Substitutions in a nanobody against a bacterial winged helix-turn-helix transcriptional regulator

The target was a bacterial winged helix-turn-helix transcriptional regulator, with this sequence: MSEWTFLTNHARVLMQLANQSQITARDLSSLIGITERSVRSIIADLEAEGYIEKLKEGRRVNYKIHTKLPFRHPTQKDHSIEKLLKALGCKPAK

The starting nanobody, numbered sequentially rather than by an antibody scheme, was: QVQLQESGGGLVQAGGSLRLSCAASGNIDPNSLMGWYRQAPGKEREFVAGITSKGVAGYADSVKGRFTISRDNAKNTVYLQMNSLKPEDTAVYYCAVEKIDYDYAWTDDYYWGQGTQVTVSS

Co-folded model of the target and the binder:
């Protein structure tokens, strides 16, 4: 039986990284309900496009998010991914 | 304190090229995104290009294939090579550098330059 949702798993991973400073791939796997391998693949996709950067071990934040970068699809070309995060209640540093 | 010094703007004919530079002074976080925005008269400031410290670049759709962003981490300098310029590219171009707070995964606050005028005549 086919079931759809509004957000891709890429968006779900990004949202969790924005909300939790030290979340792990294992935590993401449990929260989102996909394999840890799938989480790591999504993280690699986000890193490859510059949306996130993995920080050195021992930092308070495992990943930094570059939220001013634009969406990839032409239908959202004039918007940054920051708009997604804010619309879903994620809070930035002030 | 971080201060941004832009250069390279000017007047150019359509089809021409310009290269913008922005030197950042002060204590720049090595993980900061550096980038360029532009604002035409009567319009909102819009994203043009950004580049991570590892050299991963993102571009607004309107400039892809014509503009190239690069950075020199040793000099804390970001560049924008603008080729095949169109009158629609006429704007004040602003350098921007991400402020980083390691207590948070992201911020909506940036350091901004004073801007450099780019005018493309037809």
């Amino acid at each position: 039986m086919s079931e759809w949702t509004f957000l891709t798993n890429h968006a779900r991973v990004l949202m969790q990284l924005a909300n939790q400073s030290q979340i792990t791939a294992r935590d993401l796997s449990s929260l989102i309900g996909i394999t840890e391998r799938s989480v790591r693949s999504i993280i690699a996709d986000l890193e490859a496009e510059g949306y996130i950067e993995k920080l050195k071990e021992g930092r308070r934040v495992n990943y930094k998010i570059h939220t001013k970068l634009p969406f990839r699809h032409p239908t959202q070309k004039d918007h940054s991914i920051e708009k997604l995060l804010k619309a879903l209640g994620c809070k930035p540093a002030k | 304190q971080v201060q941004l010094q832009e250069s390279g703007g000017g007047l150019v004919q359509a089809g021409g090229s310009l290269r913008l530079s922005c030197a950042a002074s002060g204590n720049i976080d090595p993980n900061s995104l550096m980038g360029w925005y532009r604002q035409a008269p009567g319009k909102e400031r819009e994203f043009v290009a950004g580049i991570t410290s590892k050299g991963v670049a993102g571009y607004a759709d309107s400039v892809k294939g014509r503009f190239t962003i690069s950075r020199d981490n040793a000099k804390n300098t970001v560049y924008l090579q603008m080729n095949s310029l169109k009158p629609e590219d006429t704007a004040v171009y602003y350098c921007a550098v991400e402020k980083i707070d390691y207590d948070y995964a992201w911020t909506d606050d940036y350091y901004w330059g004073q801007g450099t005028q780019v005018t493309v005549s037809s």

No experiment stands behind the structures or binding outcomes described here; all are computed predictions.

The starting nanobody served as the template, the design on which each mutant was built and against which it was judged. The first mutant combined K54->R in CDR2 with A105->L in CDR3. Binder K54 had only brushed target E53, while A105 lay against target A18 and I65 and shared a backbone hydrogen bond with I65. Predicted affinity after these substitutions was greatly reduced, and no reliable bound structure emerged. Leucine may have been too bulky where the two backbones met, although the arginine could also have contributed.

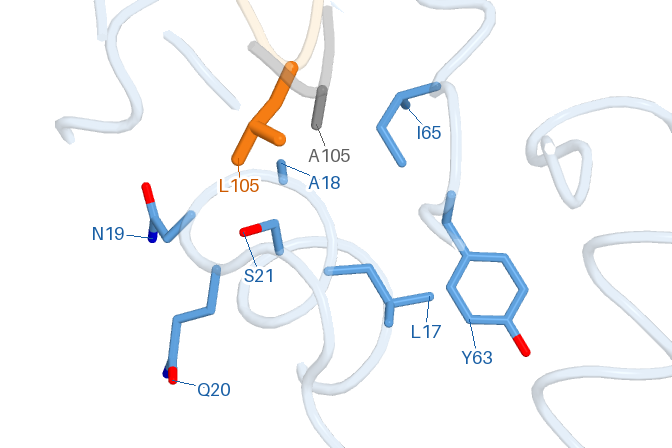
A105->L near target A18, S21 and I65, with the old side chain in gray, the new one in orange and target residues in blue. The close-ups each come from a single predicted structure, whose polar contacts are dashed; the text goes by what most predictions agree on, which may be fewer bonds.

The next mutant carried G50->R in CDR2 and D103->S in CDR3. Binder G50 had grazed target L69, and D103 had no lasting contact with the target. Built from the template, this variant was predicted to be by far the weaker binder, and its placement on the target was uncertain. Glycine has no side chain, so a plausible explanation was that a long, charged arginine found no room beside the target's leucine.

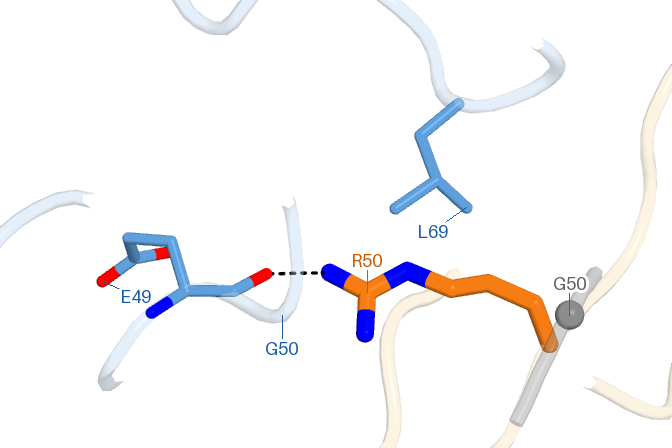
Binder G50->R beside target E49, G50 and L69.

L33->T in CDR1 was paired with T52->Q in CDR2. L33 had rested on target H66 and L69, and T52 on target G50 and H66. Adding these substitutions was expected to make binding much weaker, and the complex could not be modelled with confidence. Both altered the same patch around target H66. Threonine offers less nonpolar surface than leucine, and glutamine needs more space than threonine, so either might have spoiled the fit.

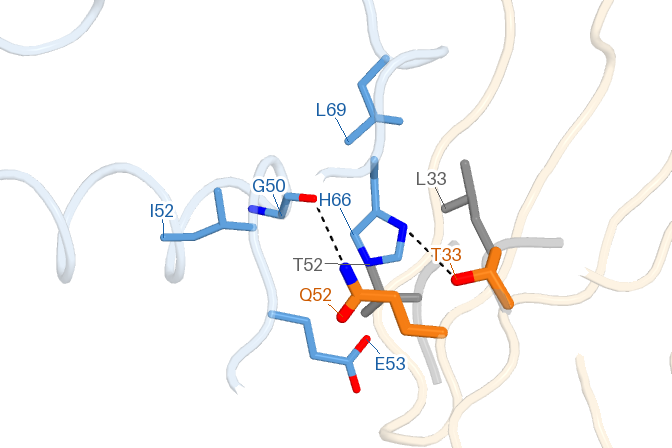
L33->T and T52->Q with target G50, H66 and L69.

D103->E and D108->H both fell in CDR3. D103 had no regular partner, whereas D108 formed a salt bridge with target K86, lay against P92 and sat near the like charge of E82. Placed in the template, the pair appeared highly unfavorable to predicted binding, leaving no dependable pose. Histidine would have eased the repulsion from target E82, but it would also have given up the salt bridge and put a ring in the aspartate's place, perhaps the greater cost.

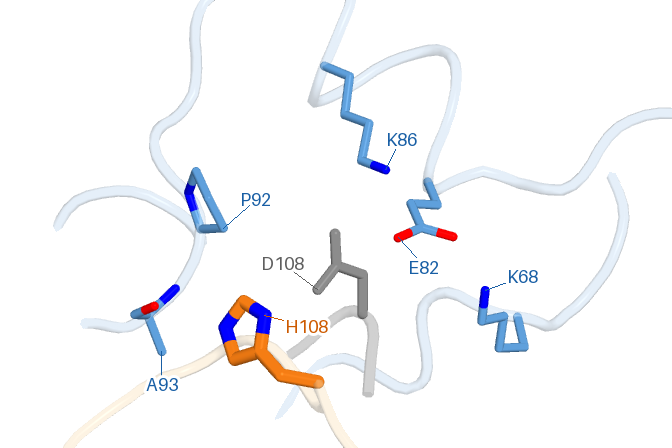
D108->H among target K68, E82, K86 and P92.

Another mutant introduced V56->I in CDR2 and T107->I in CDR3. V56 had leaned on target E49 and G50, and T107 had hydrogen-bonded to the backbone of target A93. With both substitutions, the binder was expected to bind about as tightly as before. I56 kept the valine's partners, and I107 traded the hydrogen bond for nonpolar contact with A93. Both sites seemed to accept a slightly larger branched side chain without profiting from it, and the template was retained.

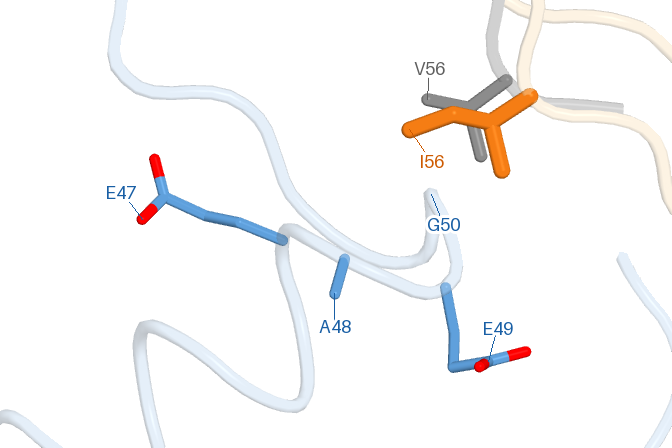
V56->I against target E49 and G50.

E98->D and Y104->K were tested together in CDR3. E98 had made a hydrogen bond to target H66, and Y104 had lain against target A93. Computed affinity after the substitutions was reduced. The shorter D98 left H66 for a salt bridge with target K64, K104 still touched A93, and framework D61 gained a salt bridge with target K77. The new charge pairs apparently did not make up for the lost histidine contact or the lost aromatic ring. Exposed salt bridges often contribute little, because water competes for both charges.

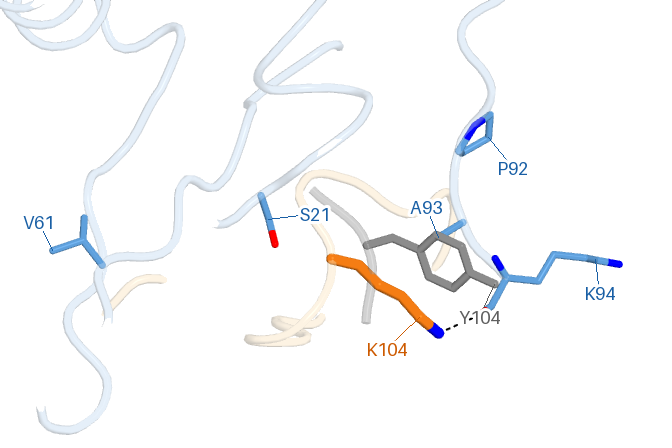
Y104->K near target P92, A93 and K94.

K54->H in CDR2 was combined with D103->E in CDR3. Binder K54 had made glancing contact with target E53, and D103 had no steady partner. Compared with the template, this variant was the weaker binder in the prediction. H54 still only skimmed E53, and E103 just reached target S21. These faint contacts did not explain the decline, though replacing lysine with a mostly neutral histidine may have weakened a longer-range attraction to the glutamate.

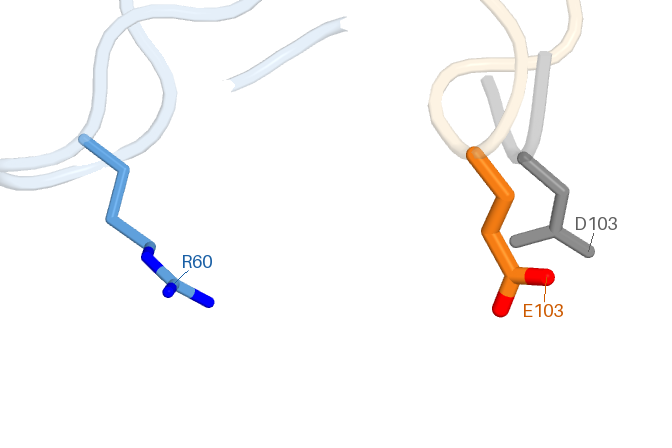
D103->E with target R60.

The next pair was E98->P and D101->Q, both in CDR3. E98 had supplied the hydrogen bond to target H66, while D101 had scarcely met target A93. Adding them was predicted to weaken binding sharply, and no convincing complex was obtained. Proline cannot make the glutamate's side-chain hydrogen bond, and it restricts the backbone, which here could have redirected the whole loop from its base. The glutamine's share in the result was unknown.

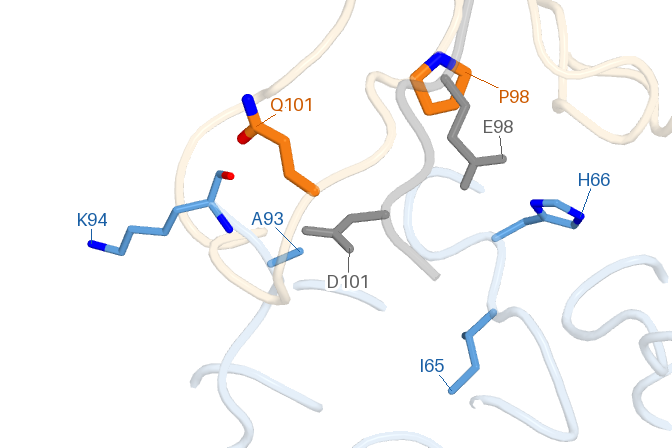
E98->P and D101->Q, overlaid on the template's pose, with target I65, H66 and A93.

W106->Y and T107->S changed adjacent CDR3 residues. W106 had nestled among target A18, T67, E82, L85, K86, C90, K91 and P92, with a backbone hydrogen bond to A93, and T107 had also bonded to the A93 backbone. In the template, these substitutions seemed unfavorable to modelled binding. Y106 kept the backbone bond, reached I65 and hydrogen-bonded to the C90 backbone, but lost A18, E82 and K86. S107 only brushed T67, P92 and A93. The smaller ring probably filled the pocket less well, although the serine's effect could not be separated out.

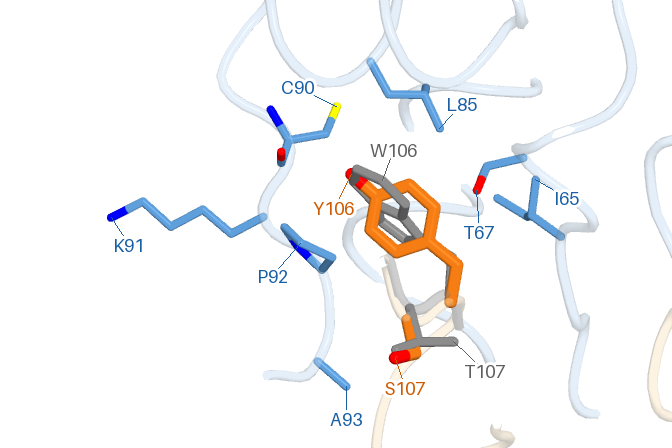
W106->Y and T107->S among target I65, T67, L85, C90, P92 and A93.

L33->R in CDR1 was joined by Y110->Q in CDR3. L33 had covered target H66 and L69, and Y110 had lain along target K68. With this pair, the binder was expected to bind far less tightly, and it had no trustworthy position on the target. Both threonine and arginine at position 33 had now appeared in mutants with large losses. That suggested a need for a medium-sized hydrophobic side chain there, though neither was tested alone.

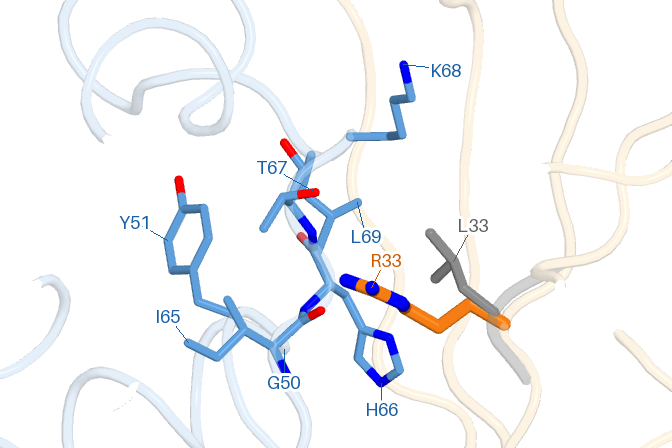
L33->R, overlaid on the template's pose, near target H66, K68 and L69.

D103->S was then tried with Y110->R, both in CDR3. D103 had no persistent contact, and the Y110 ring had rested against target K68. Predicted affinity after these substitutions was lower. S103 likewise found no stable partner, and R110 remained against K68. An aromatic ring suits the hydrocarbon stem of a lysine, whereas arginine brings a like charge beside it. Together the substitutions also made the loop more positive, which may have been unwelcome at this lysine-rich surface.

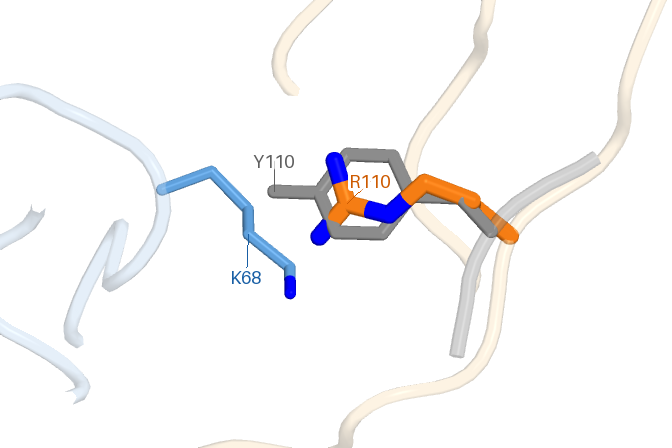
Y110->R beside target K68.

Another mutant combined N31->S in CDR1 with T107->S in CDR3. N31 had touched target L55, and T107 had hydrogen-bonded to the backbone of target A93. This variant was predicted to be a stronger binder than its parent and became the new template. S31 now lay against target E53, while S107 only skimmed K64, P92 and A93. Elsewhere, binder E98 settled against target H66, I100 reached L55, and D103 gained a backbone hydrogen bond to S21. Binder A105 and W106 lost contact with target A18, and D108 lost its salt bridge with K86. The smaller side chains may have let the loops reseat, but the gain could not be assigned to either serine.

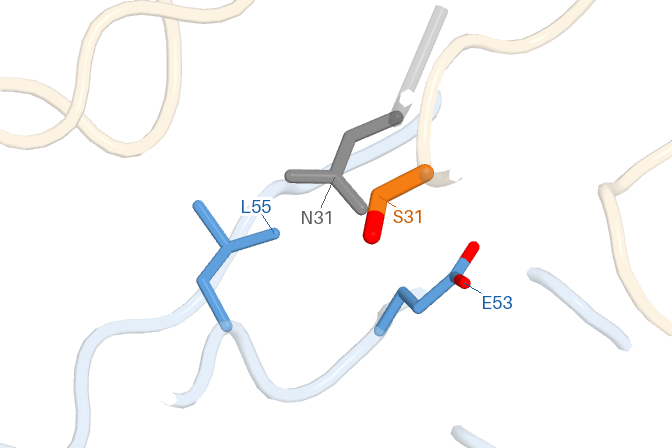
N31->S near target E53 and L55.

S53->M in CDR2 and Y102->H in CDR3 were made in this template. Binder S53 had hydrogen-bonded to target E53, and Y102 had lain on target L55 and E57, with a backbone hydrogen bond to N62. Adding these substitutions was expected to make binding weaker. M53 touched E53 without a hydrogen bond, and H102 kept only a hydrogen bond to E57. Binder S31 shifted back to target L55, and D101 gained contacts with K64 and A93, but E98 drew away from K64 and I100 from L55. A smaller, more polar ring probably covered the target's strands less well, and the methionine may have added to the loss.

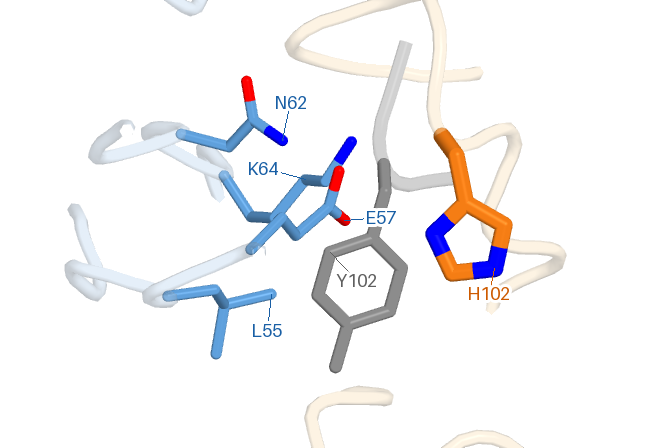
Y102->H with target L55, E57, N62 and K64.

G50->V in CDR2 was paired with A105->G in CDR3. Binder G50 had barely reached target L69, and A105 had sat against target I65, their backbones hydrogen-bonded. Placed in the template, the pair looked strongly unfavorable to computed binding, and no clear binding mode remained. Valine might have crowded position 50, as suspected for arginine. At position 105, glycine removed a methyl group and loosened the backbone, so alanine may have been a good compromise between glycine and leucine. Since both mutants at each position carried another substitution, these readings remained tentative.

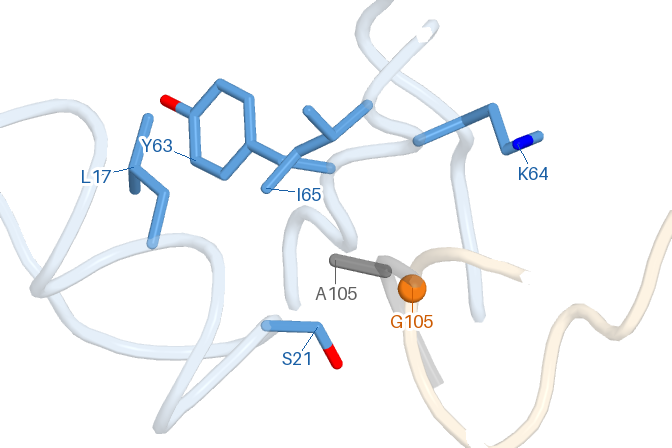
A105->G near target S21, Y63, K64 and I65.

Y102->W and D103->S were introduced side by side in CDR3. Y102 had contacted target L55 and E57, with a backbone hydrogen bond to N62, and D103 had a backbone hydrogen bond to target S21. With these substitutions, the binder was expected to bind more tightly, and the mutant became the template. W102 spread across target E53, K54, L55, N62, Y63 and K64, while S103 preserved the bond to S21. Binder S53 lost its hydrogen bond to target E53, E98 left K64, and I100 left L55. The broad indole ring, lying over leucine and the hydrocarbon parts of polar side chains, was the likelier source of the gain, though the serine may have helped.

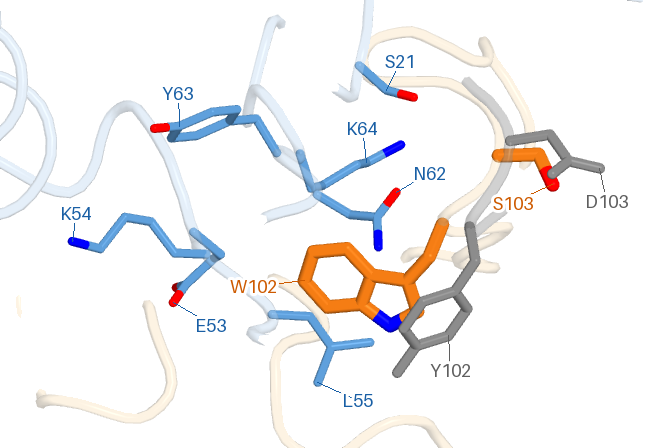
Y102->W and D103->S with target S21, E53, K54, L55, N62, Y63 and K64.

W102->Y and W106->Y then replaced two CDR3 tryptophans. W102 had spanned the target strands around L55 and Y63, while W106 had occupied the pocket around target L85 and P92 and hydrogen-bonded to T67. Modelled affinity after the substitutions was reduced. Y102 touched only L55 and E57. Y106 stayed in the pocket, gaining A18 and a hydrogen bond to E82, but losing K86 and the bond to T67. Binder S53 and E98 recovered their contacts with target E53 and K64, and A105 reached Y63. The result fit a preference for the larger ring at one or both sites, and the tryptophans were kept.

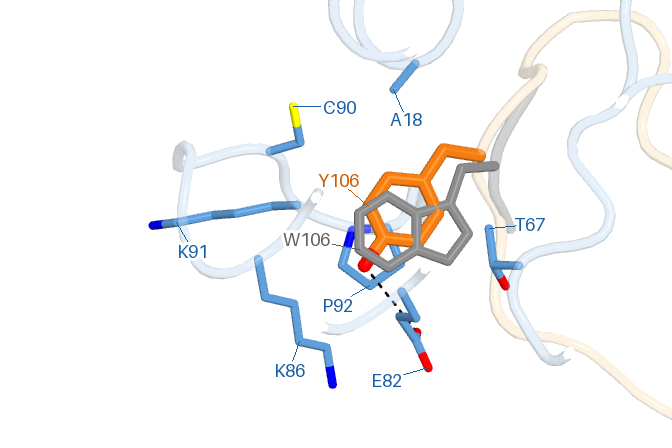
W106->Y among target A18, T67, E82, K86, C90 and P92.

The best design overall carried N31->S, Y102->W, D103->S and T107->S. It had a confidently modelled interface and was predicted to bind far better than the starting nanobody. Its sequence was: QVQLQESGGGLVQAGGSLRLSCAASGNIDPSSLMGWYRQAPGKEREFVAGITSKGVAGYADSVKGRFTISRDNAKNTVYLQMNSLKPEDTAVYYCAVEKIDWSYAWSDDYYWGQGTQVTVSS

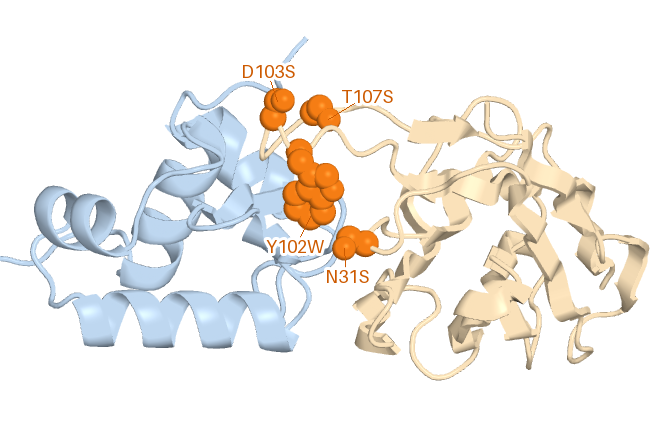
The final complex, with the target in pale blue, the binder in pale orange and the side chains that differ from the start as orange spheres.

Taken together, the predictions favored a CDR3 with large aromatic side chains at two sites: W102 across the target strands around L55 and Y63, and W106 in the pocket lined by target T67, L85 and P92. Between them, a small A105 suited the backbone pairing with target I65. Serines at binder positions 31, 103 and 107 accompanied the predicted gains, although none was tested alone.

Around that core, the predictions favored keeping hydrophobic L33 against target H66 and L69, compact T52 against target G50, E98 within reach of target H66, and aromatic Y104 and Y110 against target A93 and K68. Acidic or basic partners completed the final model, with binder K54, D61 and D108 pairing with target E53, K77 and K68, respectively, while framework F47 rested on target P70. Position 56 accepted valine or isoleucine. The changes to avoid, each judged only as part of a pair, were added bulk at binder G50, either leucine or glycine at 105, polar residues at 33, proline at 98, histidine at 108, smaller rings at 102 or 106, and positive charges in place of the tyrosines at 104 and 110.